# Mutating a nanobody against a blue copper domain

The target is a blue (type 1) copper domain-containing protein from unclassified Gemmatimonadota.

Target sequence: MPLHLKRFAPWFHGAGRTSVPPAAVAGVAADVRMAIYKFGTDSVTIAAGQAVRWINDDPVEHTVTFDGTEGGSPVLPHNGTFIHRFDKPGRYTYHCTPHPFMKGVVIVK

Starting nanobody, numbered sequentially: QVQLVETGGGLVQAGGSLRLSCAASGSNFEIPEPGWFRQAPGKEREFVATIIVAGGKIYYADSVKGRFTISRDNGKNMVYLQMHSLKPEDTAIYYCAAFVYLPLSKGTDTLYWGQGTQVTVSS

The predicted pose of the binder on its target:
Amino acid sequence: MPLHLKRFAPWFHGAGRTSVPPAAVAGVAADVRMAIYKFGTDSVTIAAGQAVRWINDDPVEHTVTFDGTEGGSPVLPHNGTFIHRFDKPGRYTYHCTPHPFMKGVVIVK
Amino acid sequence: QVQLVETGGGLVQAGGSLRLSCAASGSNFEIPEPGWFRQAPGKEREFVATIIVAGGKIYYADSVKGRFTISRDNGKNMVYLQMHSLKPEDTAIYYCAAFVYLPLSKGTDTLYWGQGTQVTVSS
């Protein structure tokens, strides 16, 4: 019955809804917000095995598209999120596909 | 280099209407993603509306949906913001912005901003 109790609290959605904080995502070491056509922290440093969470604050759609072979996010709508774990040390550059001037880097140690 | 010039701002009573215009000059390129942003005193700049020209998709901030309409004039590099049902909270400097794709030999893609036009909505 726990799912039914969750439906009585108006929520979900984008994490918001209640004043309860979202459950921690294991291994997420940094949040990068996309707003006003920029990655808000365009360089983040994490440890191997940790993840980064991207959150799209813009009403327009954005992506997190890695410049290497890592792939990337789907199209992220307003409030959309993308989580990616980095298992190996390295420098991982990325951009937004529809807005290639939006650039960032994850440094994994 | 692209220059954006906004016009049509002014003082208007609450419930009134204004139409902002943005003229782009300095390039023959069609602007693929023109938009409007605003900044109220003491606040950060915020998104208002954008058109993605390819496909025609339009985005609005939640605070202006149903009251503001963005449009453009095909081939004239003109972008408009029709504002209805204006509220004192809409008081801000309104900026035209455009993403402009430049050929690689001329530089990189960039986001250009106009100088802004003041909109003041009295109660």
């Amino acid at each position: 019955m726990p799912l039914h109790l969750k439906r009585f609290a108006p929520w979900f959605h984008g994490a918001g809804r209640t004043s309860v904080p979202p459950a921690a995502v294991a291994g997420v070491a940094a949040d990068v917000r996309m707003a006003i056509y920029k990655f808000g922290t365009d360089s983040v440093t994490i440890a191997a095995g940790q993840a980064v969470r991207w959150i799209n604050d813009d009403p327009v759609e954005h992506t997190v598209t890695f410049d290497g072979t890592e792939g990337g996010s789907p199209v992220l709508p307003h409030n959309g999120t993308f989580i990616h774990r980095f298992d190996k040390p390295g420098r991982y550059t990325y951009h937004c596909t529809p807005h290639p001037f939006m650039k960032g880097v994850v440094i994994v140690k | 280099q692209v220059q954006l010039v906004e016009t049509g701002g002014g003082l208007v009573q609450a419930g009134g209407s204004l139409r902002l215009s943005c003229a782009a000059s300095g390039s023959n390129f069609e602007i693929p993603e023109p938009g409007w942003f605003r900044q109220a005193p003491g606040k950060e700049r915020e998104f208002v509306a954008t058109i993605i020209v390819a496909g025609g998709k339009i985005y609005y901030a939640d605070s202006v949906k149903g009251r503001f309409t963005i449009s453009r004039d095909n081939g004239k590099n003109m972008v408009y913001l029709q504002m209805h049902s204006l509220k004192p909270e809409d008081t801000a400097i309104y900026y035209c912005a455009a993403f402009v794709y430049l050929p690689l030999s001329k530089g990189t893609d960039t986001l250009y901003w106009g100088q802004g036009t003041q909109v003041t909505v009295s109660s």

All structures and changes in binding described here are predictions, not measurements.

## The binder loops facing target Y37, V60 and F101

In step 1, E33D+T50I+Y59T gives a large predicted loss of binding against the parent sequence, here the starting design. In the parent, binder E33 (CDR1) hydrogen-bonds to target Y37 and H99. In CDR2, T50 rests against target V60 and Y59 covers target P59 and V60. The variant cannot be placed reliably, but a shorter acid and a missing ring may both leave their partners out of reach.

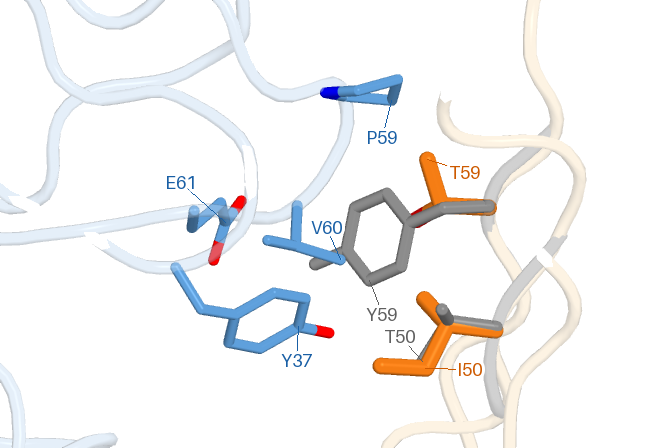
Y59T and T50I near target Y37, P59, V60 and E61, overlaid on the parent's pose, with old side chains gray, new ones orange and target residues blue. Throughout, dashed lines are the polar contacts of just the one model drawn; the text follows the consensus of the predictions, so the two can differ.

After Y59S+F99L+L111M in step 2, the binder is predicted to hold the target more loosely than the parent does. In CDR3, binder F99 and L111 both lie against target F101, and L111 also meets target Y37. The replacements there remain hydrophobic, whereas serine strips the ring from position 59. No dependable pose emerges to separate these effects.

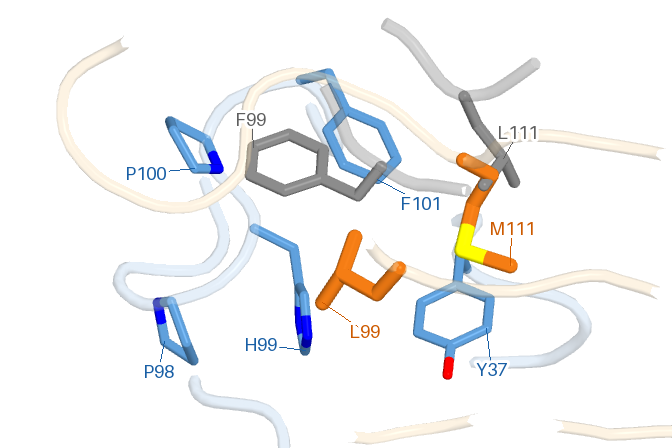
F99L and L111M near target Y37, H99 and F101.

Were the binder to adopt E33R+F99M+D109E (step 3), the predicted result would be much weaker binding. Arginine reverses the charge at position 33 and cannot accept hydrogen bonds as glutamate does. The other mutations alter CDR3 residues that touch target F101. The new contacts are uncertain.

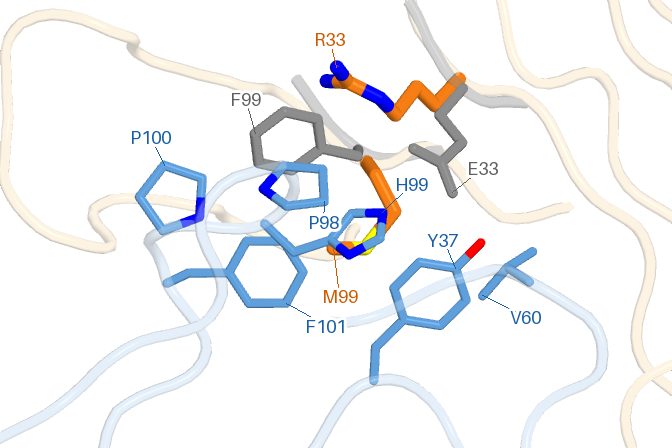
E33R and F99M near target Y37, H99 and F101, overlaid on the parent's pose.

For E33I+T50V+L111W in step 4, the prediction is a loss. Isoleucine cannot replace the hydrogen bonds of binder E33, tryptophan may crowd target Y37 and F101, and valine keeps the shape of T50 without its hydroxyl. Without a trustworthy pose, these remain chemical inferences.

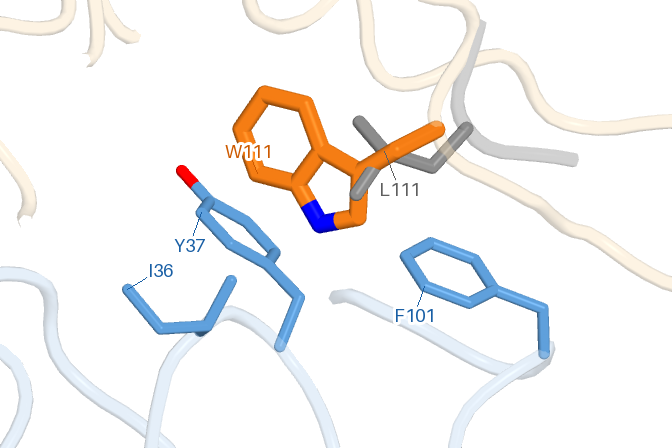
L111W near target I36, Y37 and F101, overlaid on the parent's pose.

With T50S+Y59R+D109S in step 5, the modelled hold is looser than the parent's, and the binder's placement is unclear. Both CDR2 mutations put more polar side chains against nonpolar target P59 and V60, a plausible cost, while S109 shortens the residue beside target F101.

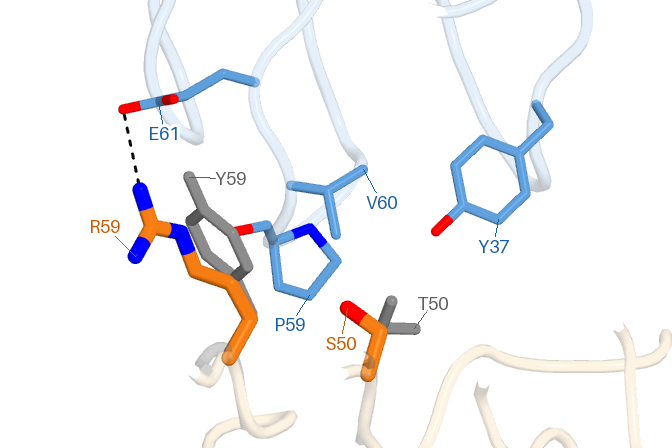
Y59R and T50S near target P59, V60 and E61.

## The aromatic patch at target Y37, H99 and F101

Introducing F99I alone in step 6 improves predicted binding. The binder's phenylalanine touches only target F101, whereas isoleucine nestles against target Y37, H99 and F101. A compact, branched side chain apparently fits among these rings better than another ring does. F99I enters the parent sequence.

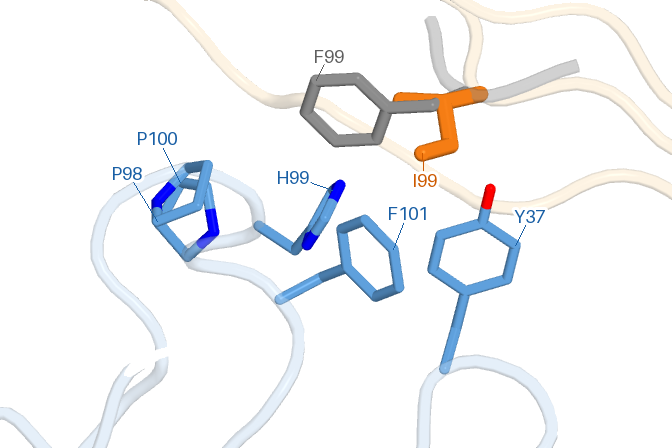
F99I near target Y37, H99 and F101.

Step 7, E33R+Y59G+L111D, gives a large predicted loss and no reliable pose. It reverses the charge of binder E33 again, deletes the side chain covering target P59 and V60, and puts an acid where leucine meets target Y37 and F101. Burying that charge against aromatic rings would probably be costly.

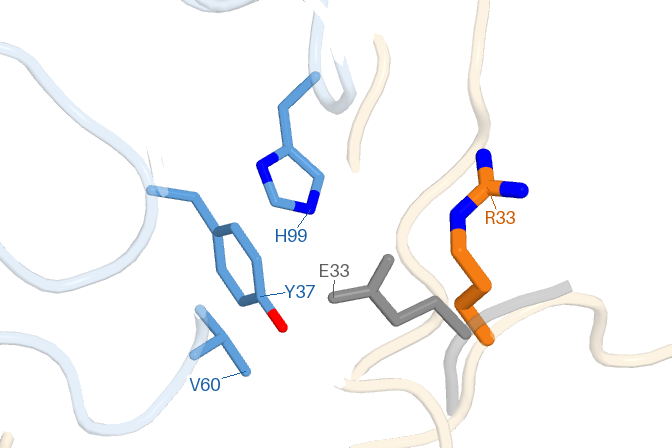
E33R near target Y37, V60 and H99, overlaid on the parent's pose.

## CDR2 and CDR3 near target E61 and P100

After I52K+D109P+T110Q in step 8, the binder is predicted to hold more tightly than the parent. Binder I52 has no stable contact, but K52 forms a salt bridge with target E61. P109 sits against target P100, which D109 only grazes, and Q110 newly brushes target F101. Binder Y59 also gains packing and a hydrogen bond with target E61, while T50 loses its packing with target V60 and a hydrogen bond to target Y37. Charge pairing and proline stacking may both help, though neither is isolated. All three mutations carry forward.

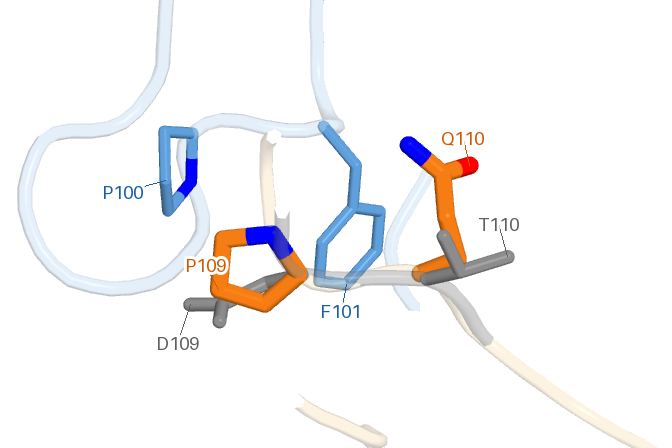
D109P and T110Q near target P100 and F101, with the old binder overlaid on the new pose.

Adding T50P+Y59W+P109S in step 9 would sharply weaken predicted binding. Binder P50 reaches target V60, but W59 keeps only target P59, giving up V60 and the hydrogen bond to E61. S109 merely skims the target loop around P100. Binder K52 also loses its salt bridge and E33 its contact with target Y37, which suggests a wider shift that a new contact between binder F47 and target I36 does not offset.

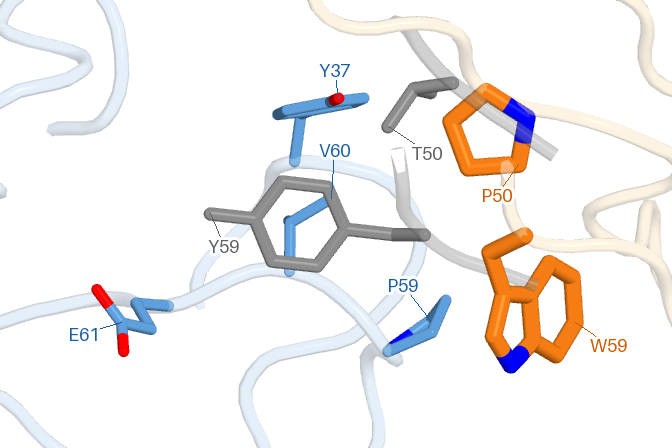
Y59W and T50P near target Y37, P59, V60 and E61.

The prediction for T50V+K106G+T108E in step 10 is a gain. Binder V50 packs against target V60, which T50 only grazes, a reasonable match of nonpolar groups. In CDR3, E108 keeps the threonine's contact with target P100 and adds a salt bridge to target K103. Position 106 has no lasting contact before or after. The set joins the parent sequence, but credit cannot be divided, and T50V also appears in the loss at step 4.

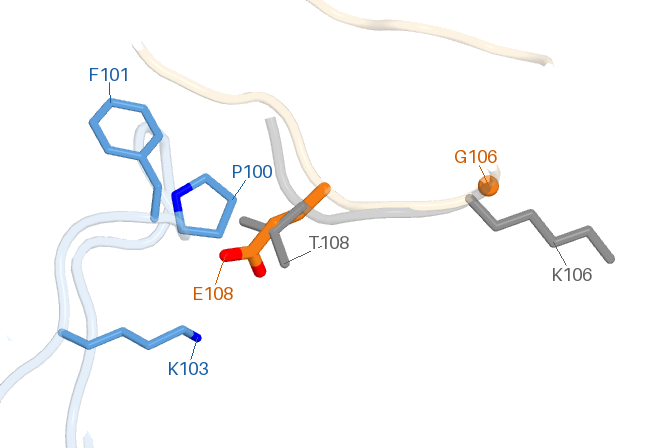
T108E and K106G near target P100, F101 and K103.

## The central contacts and their neighbors

With V100I in step 11, the binder is expected to hold about as tightly as the parent. Neither side chain at this CDR3 position makes steady contact, so the extra carbon has no evident partner. The parent keeps valine.

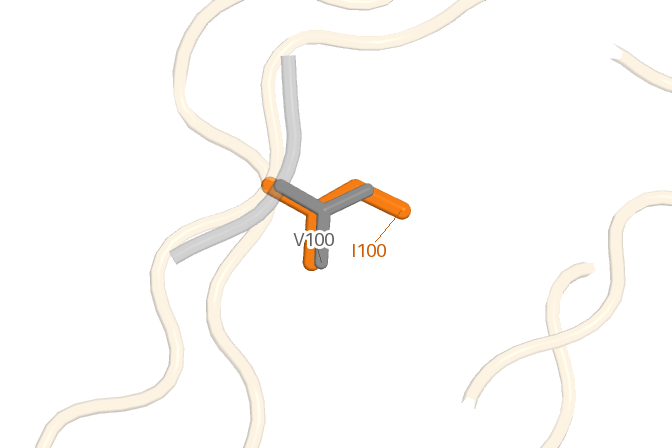
V100I, with no target residue close enough to be drawn.

Were the binder to take on Y59G+E108Y+L111N (step 12), predicted binding would fall steeply. Glycine cannot cover target P59, V60 and E61, tyrosine lacks the charge to pair with target K103, and asparagine is a polar substitute beside target Y37 and F101. The variant's pose is unresolved.

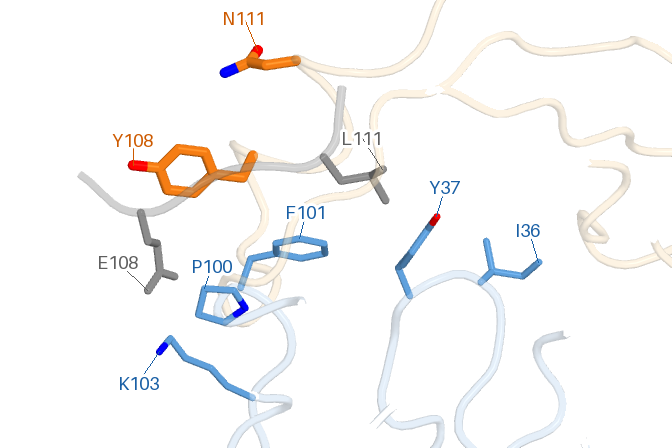
E108Y and L111N near target Y37, P100, F101 and K103, overlaid on the parent's pose.

Step 13, Y59R+I99Q+L111F, also gives a large predicted loss, with no credible placement. Arginine could in principle pair with target E61, but it sacrifices the tyrosine ring. Polar Q99 and bulkier F111 may both fit poorly at the target's aromatic patch.

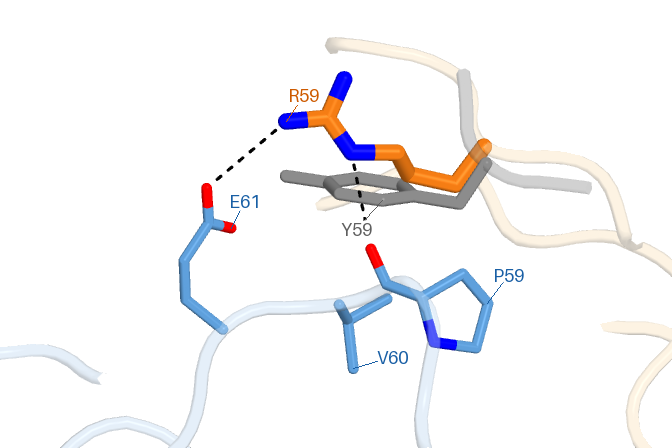
Y59R near target P59, V60 and E61.

After P34M in step 14, the modelled hold is about the same as the parent's. This CDR1 position has no consistent target contact with either residue. Binder I99 loses its contact with target H99 at no clear cost, and the mutation is not retained.

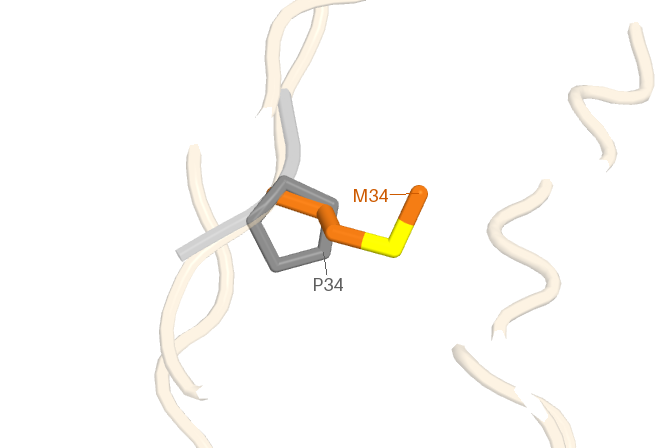
P34M, with no target residue close enough to be drawn.

Introducing P109E in step 15 weakens predicted binding. In the current parent, binder P109 only brushes target P100 and F101, and glutamate is similarly peripheral. However, neighboring E108 loses both its packing with target P100 and its salt bridge to target K103. Proline may therefore act mainly by shaping CDR3, and adjacent acids may also repel each other.

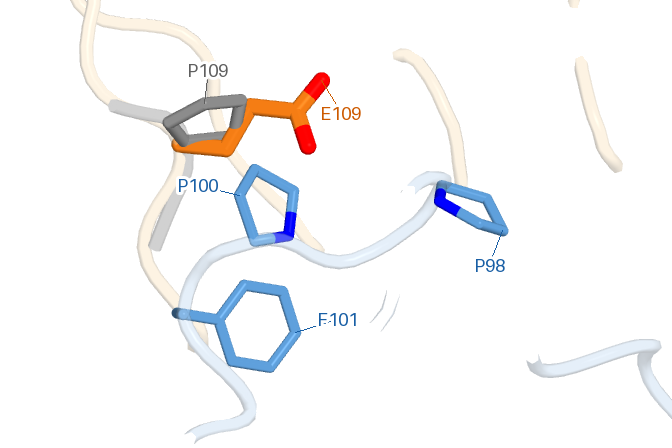
P109E near target P98, P100 and F101.

For E33V+Y59N+E108Q in step 16, the prediction is a large loss without a dependable pose. Valine cannot hydrogen-bond to target Y37 or H99, asparagine offers little surface to target P59 and V60, and glutamine removes the charge facing target K103. Any of these could contribute.

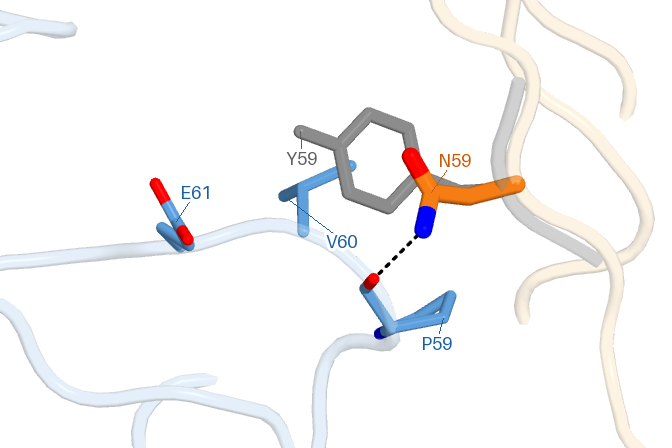
Y59N near target P59, V60 and E61.

With V50P+I99L+L111K in step 17, the binder is predicted to hold far more loosely, and its position is uncertain. Lysine brings a charge to target Y37 and F101, leucine changes the branching that fits among those rings, and proline may distort the binder's backbone opposite target V60.

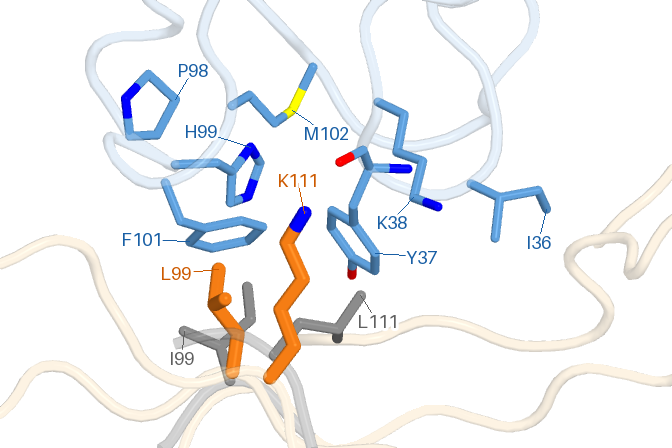
I99L and L111K near target Y37, H99 and F101, overlaid on the parent's pose.

Adopting P32Y in step 18 would leave predicted binding essentially unchanged, and the parent stands. Neither residue at this CDR1 position engages the target steadily. The salt bridge from binder E108 to target K103 disappears, which the local contacts do not explain and which suggests that this bridge alone is not decisive.

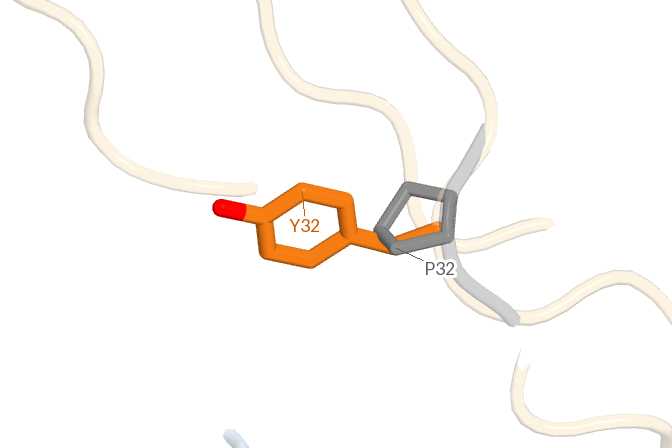
P32Y, with no target residue close enough to be drawn.

Step 19, E108L+P109W+L111F, gives a large predicted loss. Binder L108 lets go of target P100 and K103, and F111 keeps target Y37 but loses F101. Although W109 now leans on target P100, added hydrophobic bulk apparently cannot replace the parent's fit.

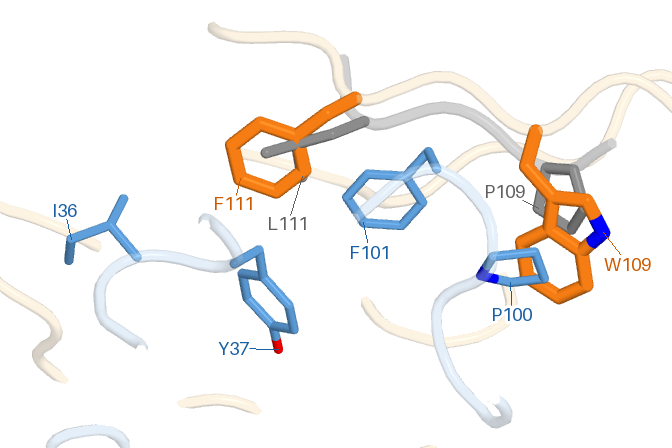
L111F and P109W near target I36, Y37, P100 and F101.

## What the target wants from a binder

The best design comes from step 10 and carries T50V+I52K+F99I+K106G+T108E+D109P+T110Q. Its interface is modelled with confidence, and its predicted binding is far better than the starting design's.

Final sequence: QVQLVETGGGLVQAGGSLRLSCAASGSNFEIPEPGWFRQAPGKEREFVAVIKVAGGKIYYADSVKGRFTISRDNGKNMVYLQMHSLKPEDTAIYYCAAIVYLPLSGGEPQLYWGQGTQVTVSS

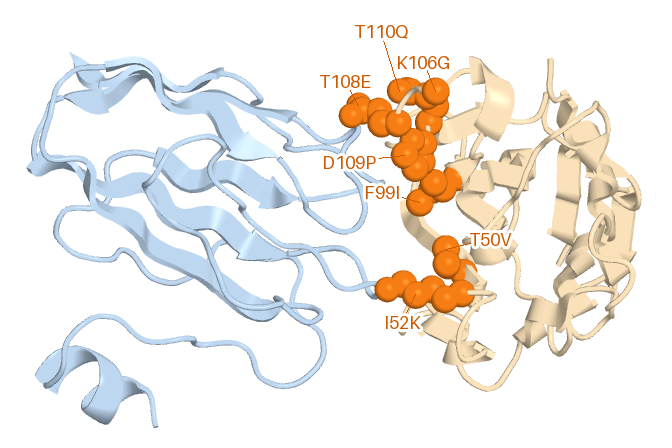
The final complex, with the target pale blue, the binder pale orange and side chains that differ from the start as orange spheres.

The predictions favor medium-sized aliphatic side chains against target Y37 and F101: isoleucine at binder position 99, the only gain traced to a single mutation, and leucine at 111. Binder E33 supplies hydrogen bonds to target Y37 and H99. The unmutated framework adds aromatic cover, with F37 against target I36 and Y37, W113 against I36, and F47 against P59 and V60.

In CDR2, the favored arrangement is a small nonpolar V50 against target V60, lysines at 52 and 57 paired with target E61, and Y59, which both covers target P59 and V60 and hydrogen-bonds to E61. In CDR3, it is E108 beside target P100 and K103, followed by proline at 109.

The predictions argue against charged, polar or bulkier residues at binder position 111, against glutamate at 109, and against replacing E33 or Y59. Every variant that alters E33, Y59 or L111 is predicted to bind more weakly, although each also carries other mutations. The substitutions tried at binder positions 32, 34 and 100, which lack steady target contact, bring no predicted benefit.